Reading a minibinder interface on an AhpC/TSA domain protein

An arginine stands out from a helix at this site, a positive charge beside a largely nonpolar stretch of helix and strand. The target is an alkyl hydroperoxide reductase subunit C/thiol-specific antioxidant domain-containing protein from Alphaproteobacteria, and the binder has 92 residues.

Target: MVLETTNHDCPYVRKHYSAKNMQTQQREAAAKGVVWLTTASSATGEQGHVTAQQANDLTRSRDAAPAAVLLDPQSRIARAYGATVTPHMYIIDARGVLVYKGGIDSIPSSSPSDIPKAKQYVRLALDEVLAGKPVTEASTRAYGCTLKYPRTST

Starting binder: MEELLKEYMKKAKSTDSNGKEYTLKDVREIAKKEGLTMKPLVNIPPFKDDDGDDDPLVILVVQLFDKKKKNDKPFVFVLVNDDDIKVVNVKQ

Folding the sequences together gives this model.
């Protein structure tokens, strides 16, 4: 399983969707029998919050291919994984073990032209997991917009 | 701990945008009726909520596939043990 935190108005998320990098990796995962989950974890009223209809419209308009979009309006999924940014990426192996956390790739820019220059951490880690190998870079620096957690404290 | 996990899995459900709910029991019944193989994956994320009173989040992903057609795309069900999390399945 791959888990992607998202905010559709974040320039760092738009970087990977505008260049089709996110959609390509979603389809690569599906072709390998790996479930990809996209989580919309922005709190209600914050940037990136979506209804179910808006999530469907975005999936269609971006030609995205996750298995599902999880609506997480209280940021519970995001908090449970310790997500700090969008996109923040996680890989869970077939035993249910978290084996990767970090960024999608190695260049923390909003420029799509940097994608071919970057080390694709998620693609590499997923290939290692499917080959039965240890993930060589199991924790990397995630980059993106600050995840829009609820502003209310306890 | 394993008994607590089974309890949390029983509470896990998929809730669509219309409020329709599917439990693990429902998914098993679909698999049996359609003659499909179930492949479950369970994850409990590493961090607990600071409130201390909530059950841990459980994410259950169940793939249903025909083992004779391993190249066919599986049906995917995503179940969570949280009432506020909704699952929007993607048609593909």
């Amino acid at each position: 399983m791959v888990l992607e935190t998202t905010n559709h108005d974040c320039p760092y998320v738009r970087k990977h969707y505008s260049a089709k990098n996110m959609q390509t990796q979603q389809r690569e995962a599906a072709a390998k029998g790996v479930v990809w989950l996209t989580t919309a974890s922005s709190a209600t009223g914050e940037q990136g919050h979506v209804t179910a209809q808006q999530a469907n419209d975005l999936t269609r308009s971006r030609d995205a291919a996750p298995a599902a979009v999880l609506l997480d309006p209280q940021s519970r999924i995001a908090r449970a994984y310790g997500a700090t940014v969008t996109p923040h990426m996680y890989i869970i192996d077939a035993r249910g073990v978290l084996v990767y956390k970090g960024g999608i790739d190695s260049i923390p820019s909003s420029s799509p032209s940097d994608i071919p220059k970057a080390k694709q951490y998620v693609r590499l880690a997923l290939d290692e997991v499917l080959a039965g190998k240890p993930v060589t870079e199991a924790s990397t620096r995630a980059y993106g917009c600050t995840l829009k957690y609820p502003r209310t404290s306890t | 701990m394993e008994e607590l996990l089974k309890e949390y899995m029983k509470k896990a459900k998929s809730t669509d945008s219309n409020g329709k709910e599917y439990t693990l029991k429902d998914v098993r019944e679909i698999a049996k009726k359609e003659g499909l193989t179930m492949k479950p994956l369970v994850n409990i994320p590493p961090f607990k909520d600071d409130d201390g009173d909530d059950d841990p989040l459980v994410i259950l992903v169940v793939q249903l596939f025909d083992k004779k057609k391993k190249n066919d795309k599986p049906f995917v069900f995503v179940l969570v043990n949280d009432d506020d999390i909704k699952v929007v399945n993607v048609k593909q």

All structures and binding changes here come from computation, not experiment. Each variant is built on the baseline, the best design so far, and compared with it. Swaps and numbered positions belong to the binder. Residue labels, such as R76 for that arginine, belong to the target unless marked otherwise.

1. Q: What follows from N to T at position 43, D to N at 50 and V to I at 88?

A: The swaps are predicted to boost binding, and all three enter the baseline. On its strand, threonine 43 gives up a hydrogen bond to Y81, keeps one to the G96 backbone and adds packing there. Isoleucine 88 meets the same A52, V69 and L71 as valine, perhaps filling that nonpolar patch better. Position 50 has no lasting contact.

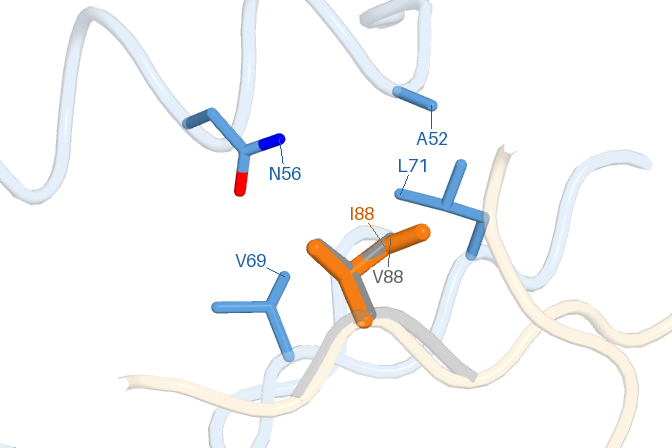
V to I at position 88 near target A52, V69 and L71, with the old side chain gray, the new one orange and target residues blue. In every panel, a dashed line is a polar contact in that particular model; the text counts only contacts that most of the models share.

2. Q: How do D to E at position 55, D to E at 82 and V to I at 90 fare?

A: Predicted affinity is lower. Each swap lengthens a loop side chain. Position 82 keeps its salt bridge with R76 and position 90 reaches V69, but position 55 loses its backbone hydrogen bond to R76. Positions 57 and 59 also lose helix contacts, suggesting a looser fit.

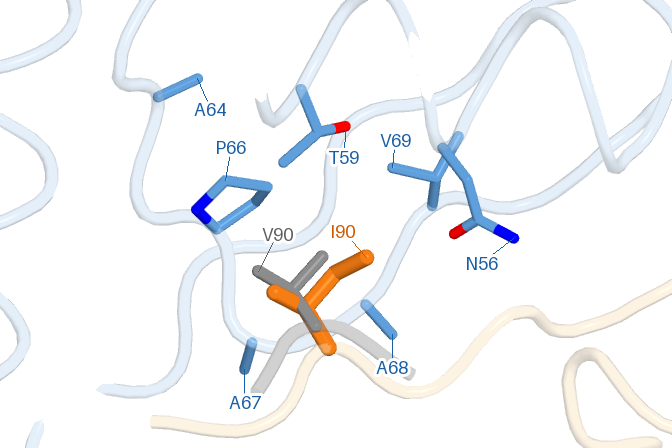
V to I at position 90, with target T59, P66, A67, A68 and V69.

3. Q: What about L to F at position 57 and K to F at 86?

A: The pair is predicted to weaken binding sharply. The ring at loop position 57 adds A80, and the one at strand position 86 adds P73. Yet binder T43 loses its hold on I92 and G96, so the extra bulk may shift the binder.

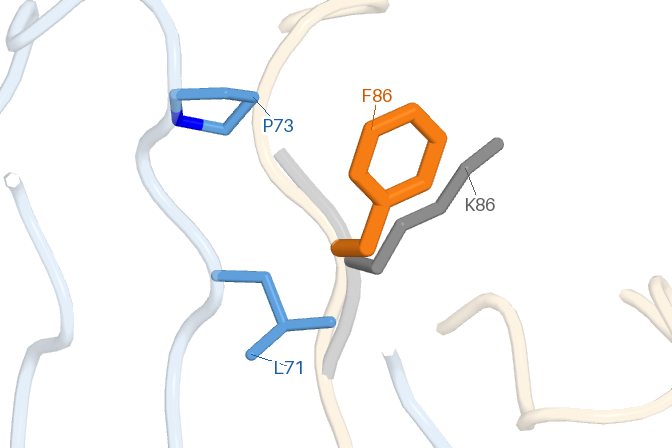
K to F at position 86, with target L71 and P73.

4. Q: What comes of D to Q at position 49, D to S at 55 and L to R at 57?

A: This variant is inferior by the score. Position 49 trades a salt bridge with R76 for a backbone hydrogen bond and packing, and position 55 loses contact. Arginine 57 brings a positive charge close to R76, a likely repulsion, although binder D84 gains a salt bridge there.

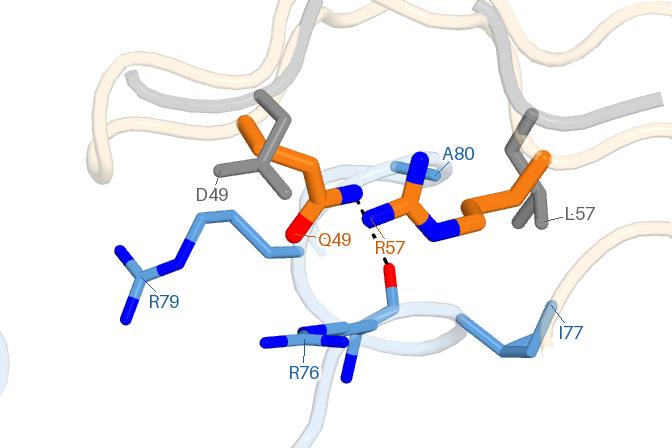
L to R at position 57 and D to Q at 49, with target R76, I77, R79 and A80.

5. Q: Where do P to R at position 45, L to V at 57 and D to A at 84 lead?

A: They are predicted to diminish binding. Arginine 45 adds a hydrogen bond to the A80 backbone, and alanine 84 still touches Q74. The shorter valine 57 meets A80 in place of R76 and I77, while binder T43 lets go of G96. These losses may outweigh the new bond.

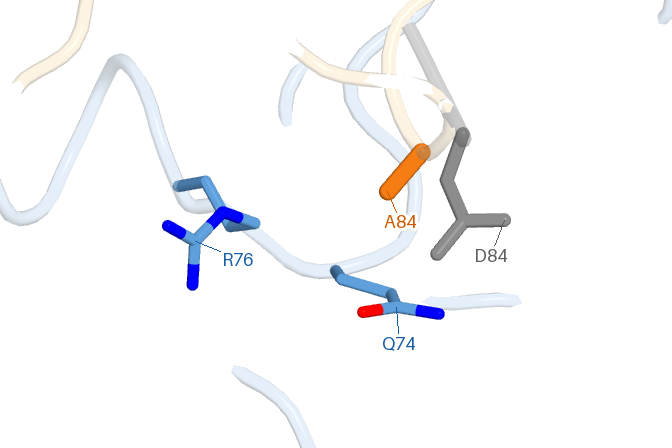
D to A at position 84, with target Q74 and R76.

6. Q: And D to Q at position 53 with Q to I at 63?

A: Predicted affinity falls. Loop position 53 has no stable contact either way. On its strand, isoleucine 63 still rests against V35 but cannot make glutamine's hydrogen bond to the G33 backbone, a plausible cost. Packing also thins at positions 43 and 59.

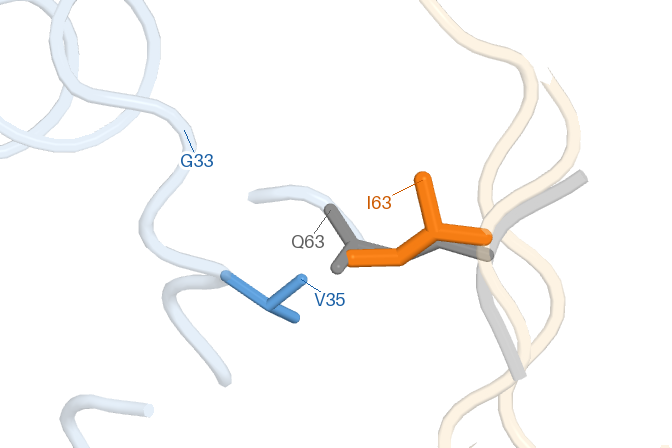
Q to I at position 63, with target G33 and V35.

7. Q: How does the binder respond to P to L at position 45 and L to V at 57?

A: Predicted affinity is much lower. Leucine 45 adds I77 to proline's contacts with A80 and Y81, while valine 57 retains only R76. Binder P46 leaves Y81 and binder T43 leaves G96, so moving bulk between these loop positions seems to unsettle their neighbours.

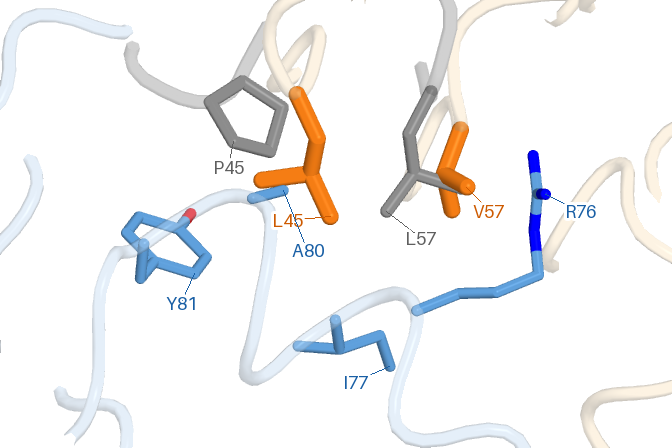
P to L at position 45 and L to V at 57, with target R76, I77, A80 and Y81.

8. Q: What happens with T to N at position 43, F to Y at 47 and D to L at 84?

A: The variant is far inferior by the score. The baseline touches I92 and G96 through position 43, A80 to G82 through 47, and Q74 through 84. The new complex cannot be modelled reliably, so contacts cannot explain the drop.

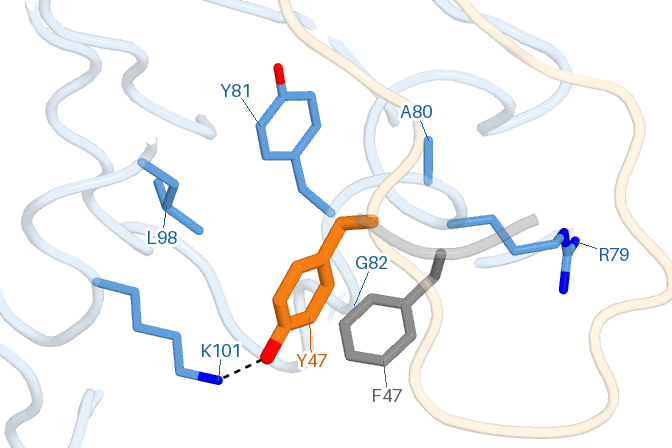
F to Y at position 47, with target A80, Y81, G82 and K101.

9. Q: What do L to F at position 41 and V to L at 78, both on strands, do?

A: Predicted binding is essentially unchanged, and the baseline stays. Phenylalanine 41 lies against M1, I92, D93, A94 and G96, which leucine only grazes. Leucine 78 keeps L70 but loses L37, and positions 43, 55 and 57 shed contacts. Gains and losses may cancel.

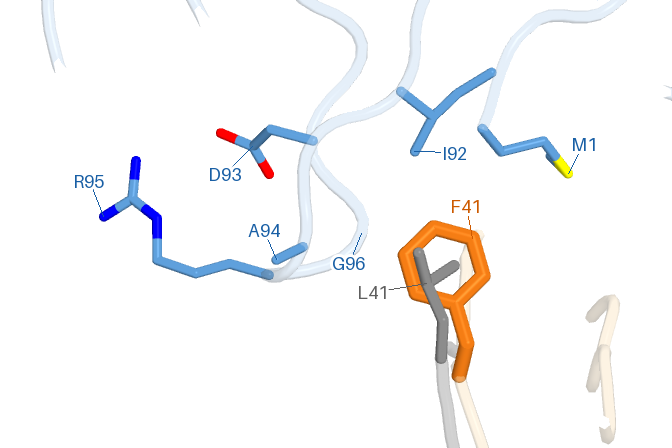
L to F at position 41, with target M1, I92, D93, A94 and G96.

10. Q: How about F to Y at position 47, V to F at 76 and D to E at 82?

A: Together they are predicted to diminish binding greatly. Tyrosine 47 keeps the old contacts and adds a hydrogen bond to K101, and glutamate 82 preserves the R76 salt bridge. Phenylalanine 76 keeps V35 but loses A67, and may be too large for this strand position. Positions 43 and 55 also lose contacts.

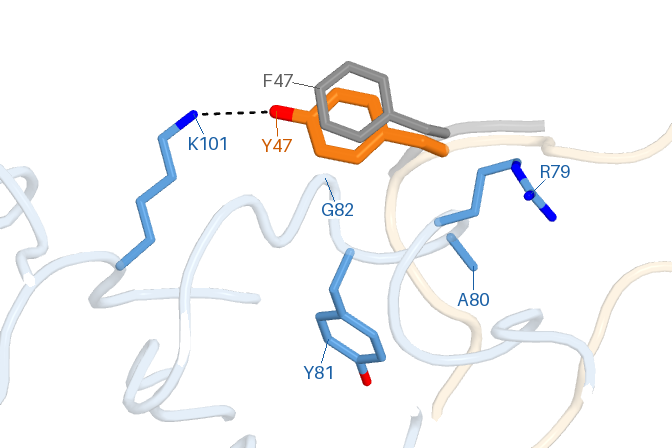
F to Y at position 47, with target A80, Y81, G82 and K101.

11. Q: What results from F to R at position 47, V to G at 61 and I to M at 88?

A: The set is predicted to weaken binding. Arginine 47 loses both the packing on A80 to G82 and the backbone bond to A80. Glycine at strand position 61 has no side chain to cover V35. Methionine 88 keeps isoleucine's partners, so the visible damage lies with the other swaps.

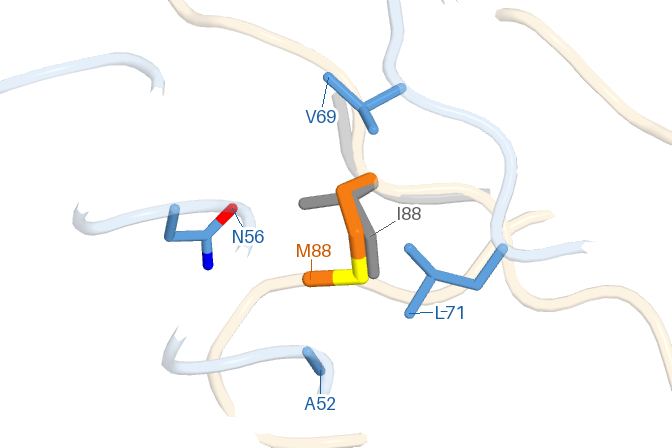
I to M at position 88, with target A52, V69 and L71.

12. Q: What is the effect of P to A at position 45 and N to Y at 89?

A: This variant is superior by the score, and both swaps join the baseline. Alanine 45 keeps A80 and Y81, while strand position 89 only brushes A67 and A68, as before. Positions 41 and 59 gain M1 and position 57 gains A80, though 46 loses L98. Removing proline may let the loop settle, but neither swap is tested alone.

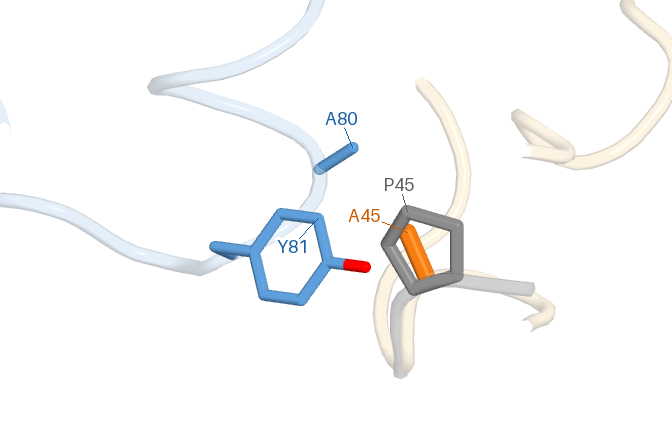
P to A at position 45, with target A80 and Y81.

13. Q: What follows from Y to K at position 8, P to T at 40 and T to N at 43?

A: Predicted affinity drops. Asparagine 43 regains its hydrogen bond to Y81 but loses G96, and positions 41 and 59 leave M1. Helix position 8 and strand position 40 make no steady contact, which points toward threonine 43 as useful, though those swaps could affect the fold.

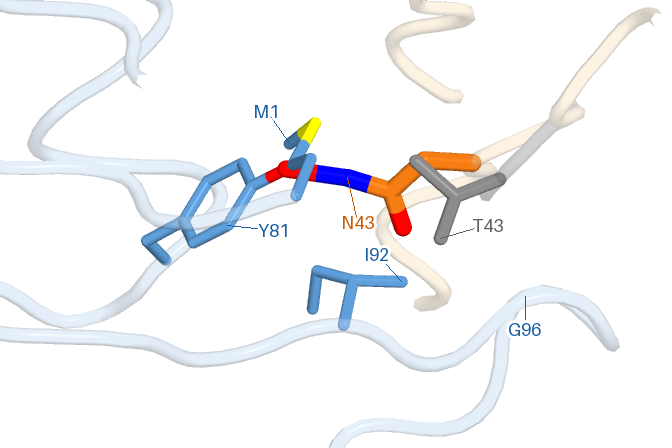
T to N at position 43, with target M1, Y81, I92 and G96.

14. Q: How do Y to N at position 89 and V to Y at 90 compare?

A: They are inferior by the score. Tyrosine 90 adds hydrogen bonds to N56 and T59 and packing on V69, yet binder Q63 loses G33 and positions 41 and 59 lose M1. Position 89 remains marginal in contact, but its reversal could share the blame.

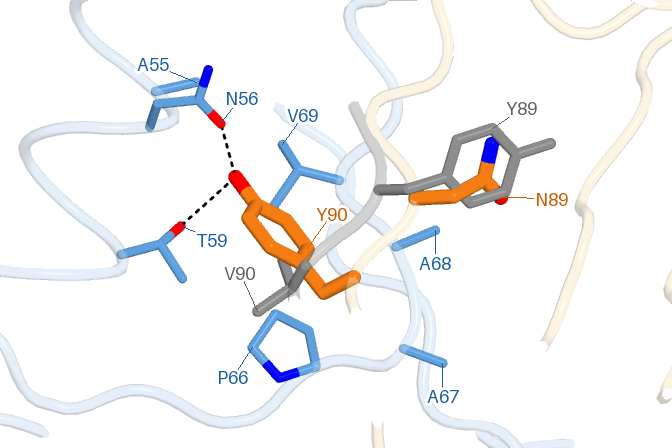
V to Y at position 90 and Y to N at 89, with target N56, T59 and P66 to V69.

15. Q: What about T to I at position 43, D to A at 82 and D to E at 84?

A: These swaps are predicted to diminish binding. Isoleucine 43 lacks a hydroxyl and loses the G96 hydrogen bond. Alanine 82 touches R76 but cannot pair with its charge. Glutamate 84 adds P73, apparently too little to offset the lost polar links.

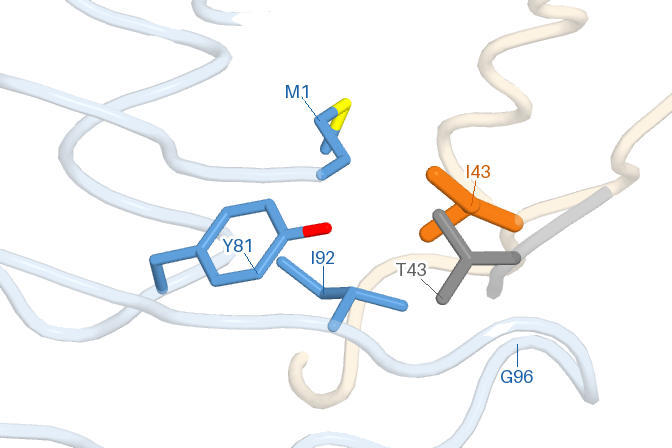
T to I at position 43, with target M1, Y81, I92 and G96.

16. Q: Where do D to K at position 55 and V to F at 90 leave the design?

A: Its predicted affinity is lower. Lysine 55 loses the backbone bond to R76, whose charge may repel it. Phenylalanine 90 keeps the backbone bond to A67 but trades packing on P66 and A67 for N56 and V69. Binder T43 also turns from G96 to Y81.

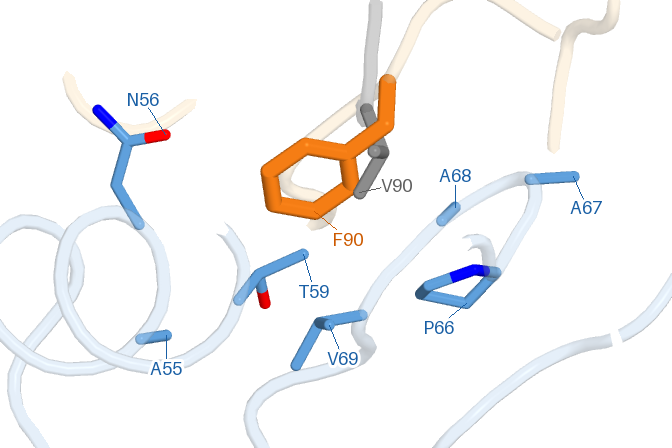
V to F at position 90, with target N56, T59 and P66 to V69.

17. Q: What comes of F to A at position 47, P to I at 56 and K to E at 86?

A: Predicted affinity stays about level, and the baseline is kept. Alanine 47 loses its contacts with A80 to G82, and loop position 56 stops grazing R76. Glutamate 86 retains the packing and backbone bond with L71, a bond that needs no particular charge. The contacts do not explain why the losses cost so little.

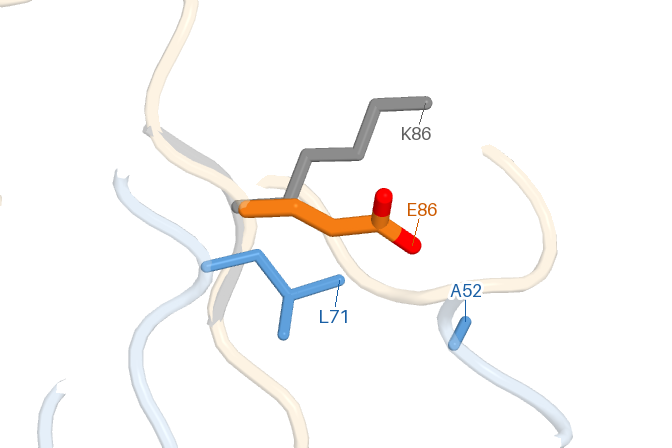
K to E at position 86, with target A52 and L71.

The best design overall is variant 12. It carries N to T at position 43, P to A at 45, D to N at 50, V to I at 88 and N to Y at 89. Its interface is modelled with confidence, and it is predicted to bind more strongly than the start.

Final binder: MEELLKEYMKKAKSTDSNGKEYTLKDVREIAKKEGLTMKPLVTIAPFKDNDGDDDPLVILVVQLFDKKKKNDKPFVFVLVNDDDIKVIYVKQ

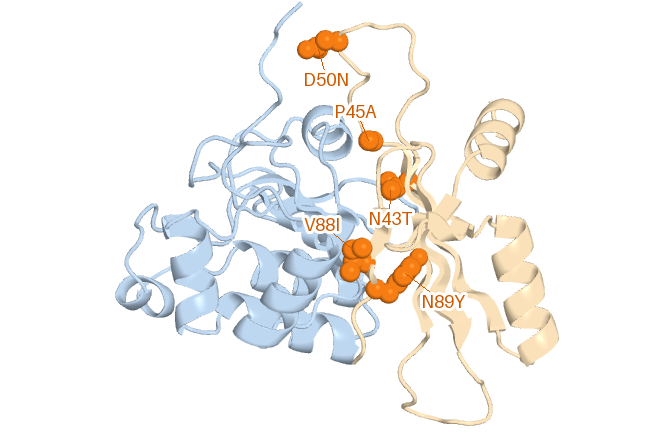
The final complex, with the target pale blue, the binder pale orange and side chains that differ from the start as orange spheres.

What does this target want? Every variant combines swaps, so preferences at single positions are inferences. The predictions favor a binder strand whose backbone pairs with L71, V69 and A67 through positions 86, 88 and 90, with isoleucine at 88 and a compact valine at 90. Valines at 61, 76 and 78 cover the nonpolar surface of V35, L37 and L70, with glutamine 63 bonding to G33 at its edge.

Along the helix, the predictions favor leucine at 57, a small residue at 45, and aspartate at 82 to pair with R76. At 43 they favor threonine, and every variant that loses its hydrogen bond to G96 scores lower. Phenylalanine 47 makes several contacts but may be dispensable.

The swaps to be wary of are added positive charge near R76, larger side chains at 45, 76 and 90, tyrosine at 47, and either growing or trimming leucine 57. A new local contact often comes with losses elsewhere, so judge each swap across the whole interface.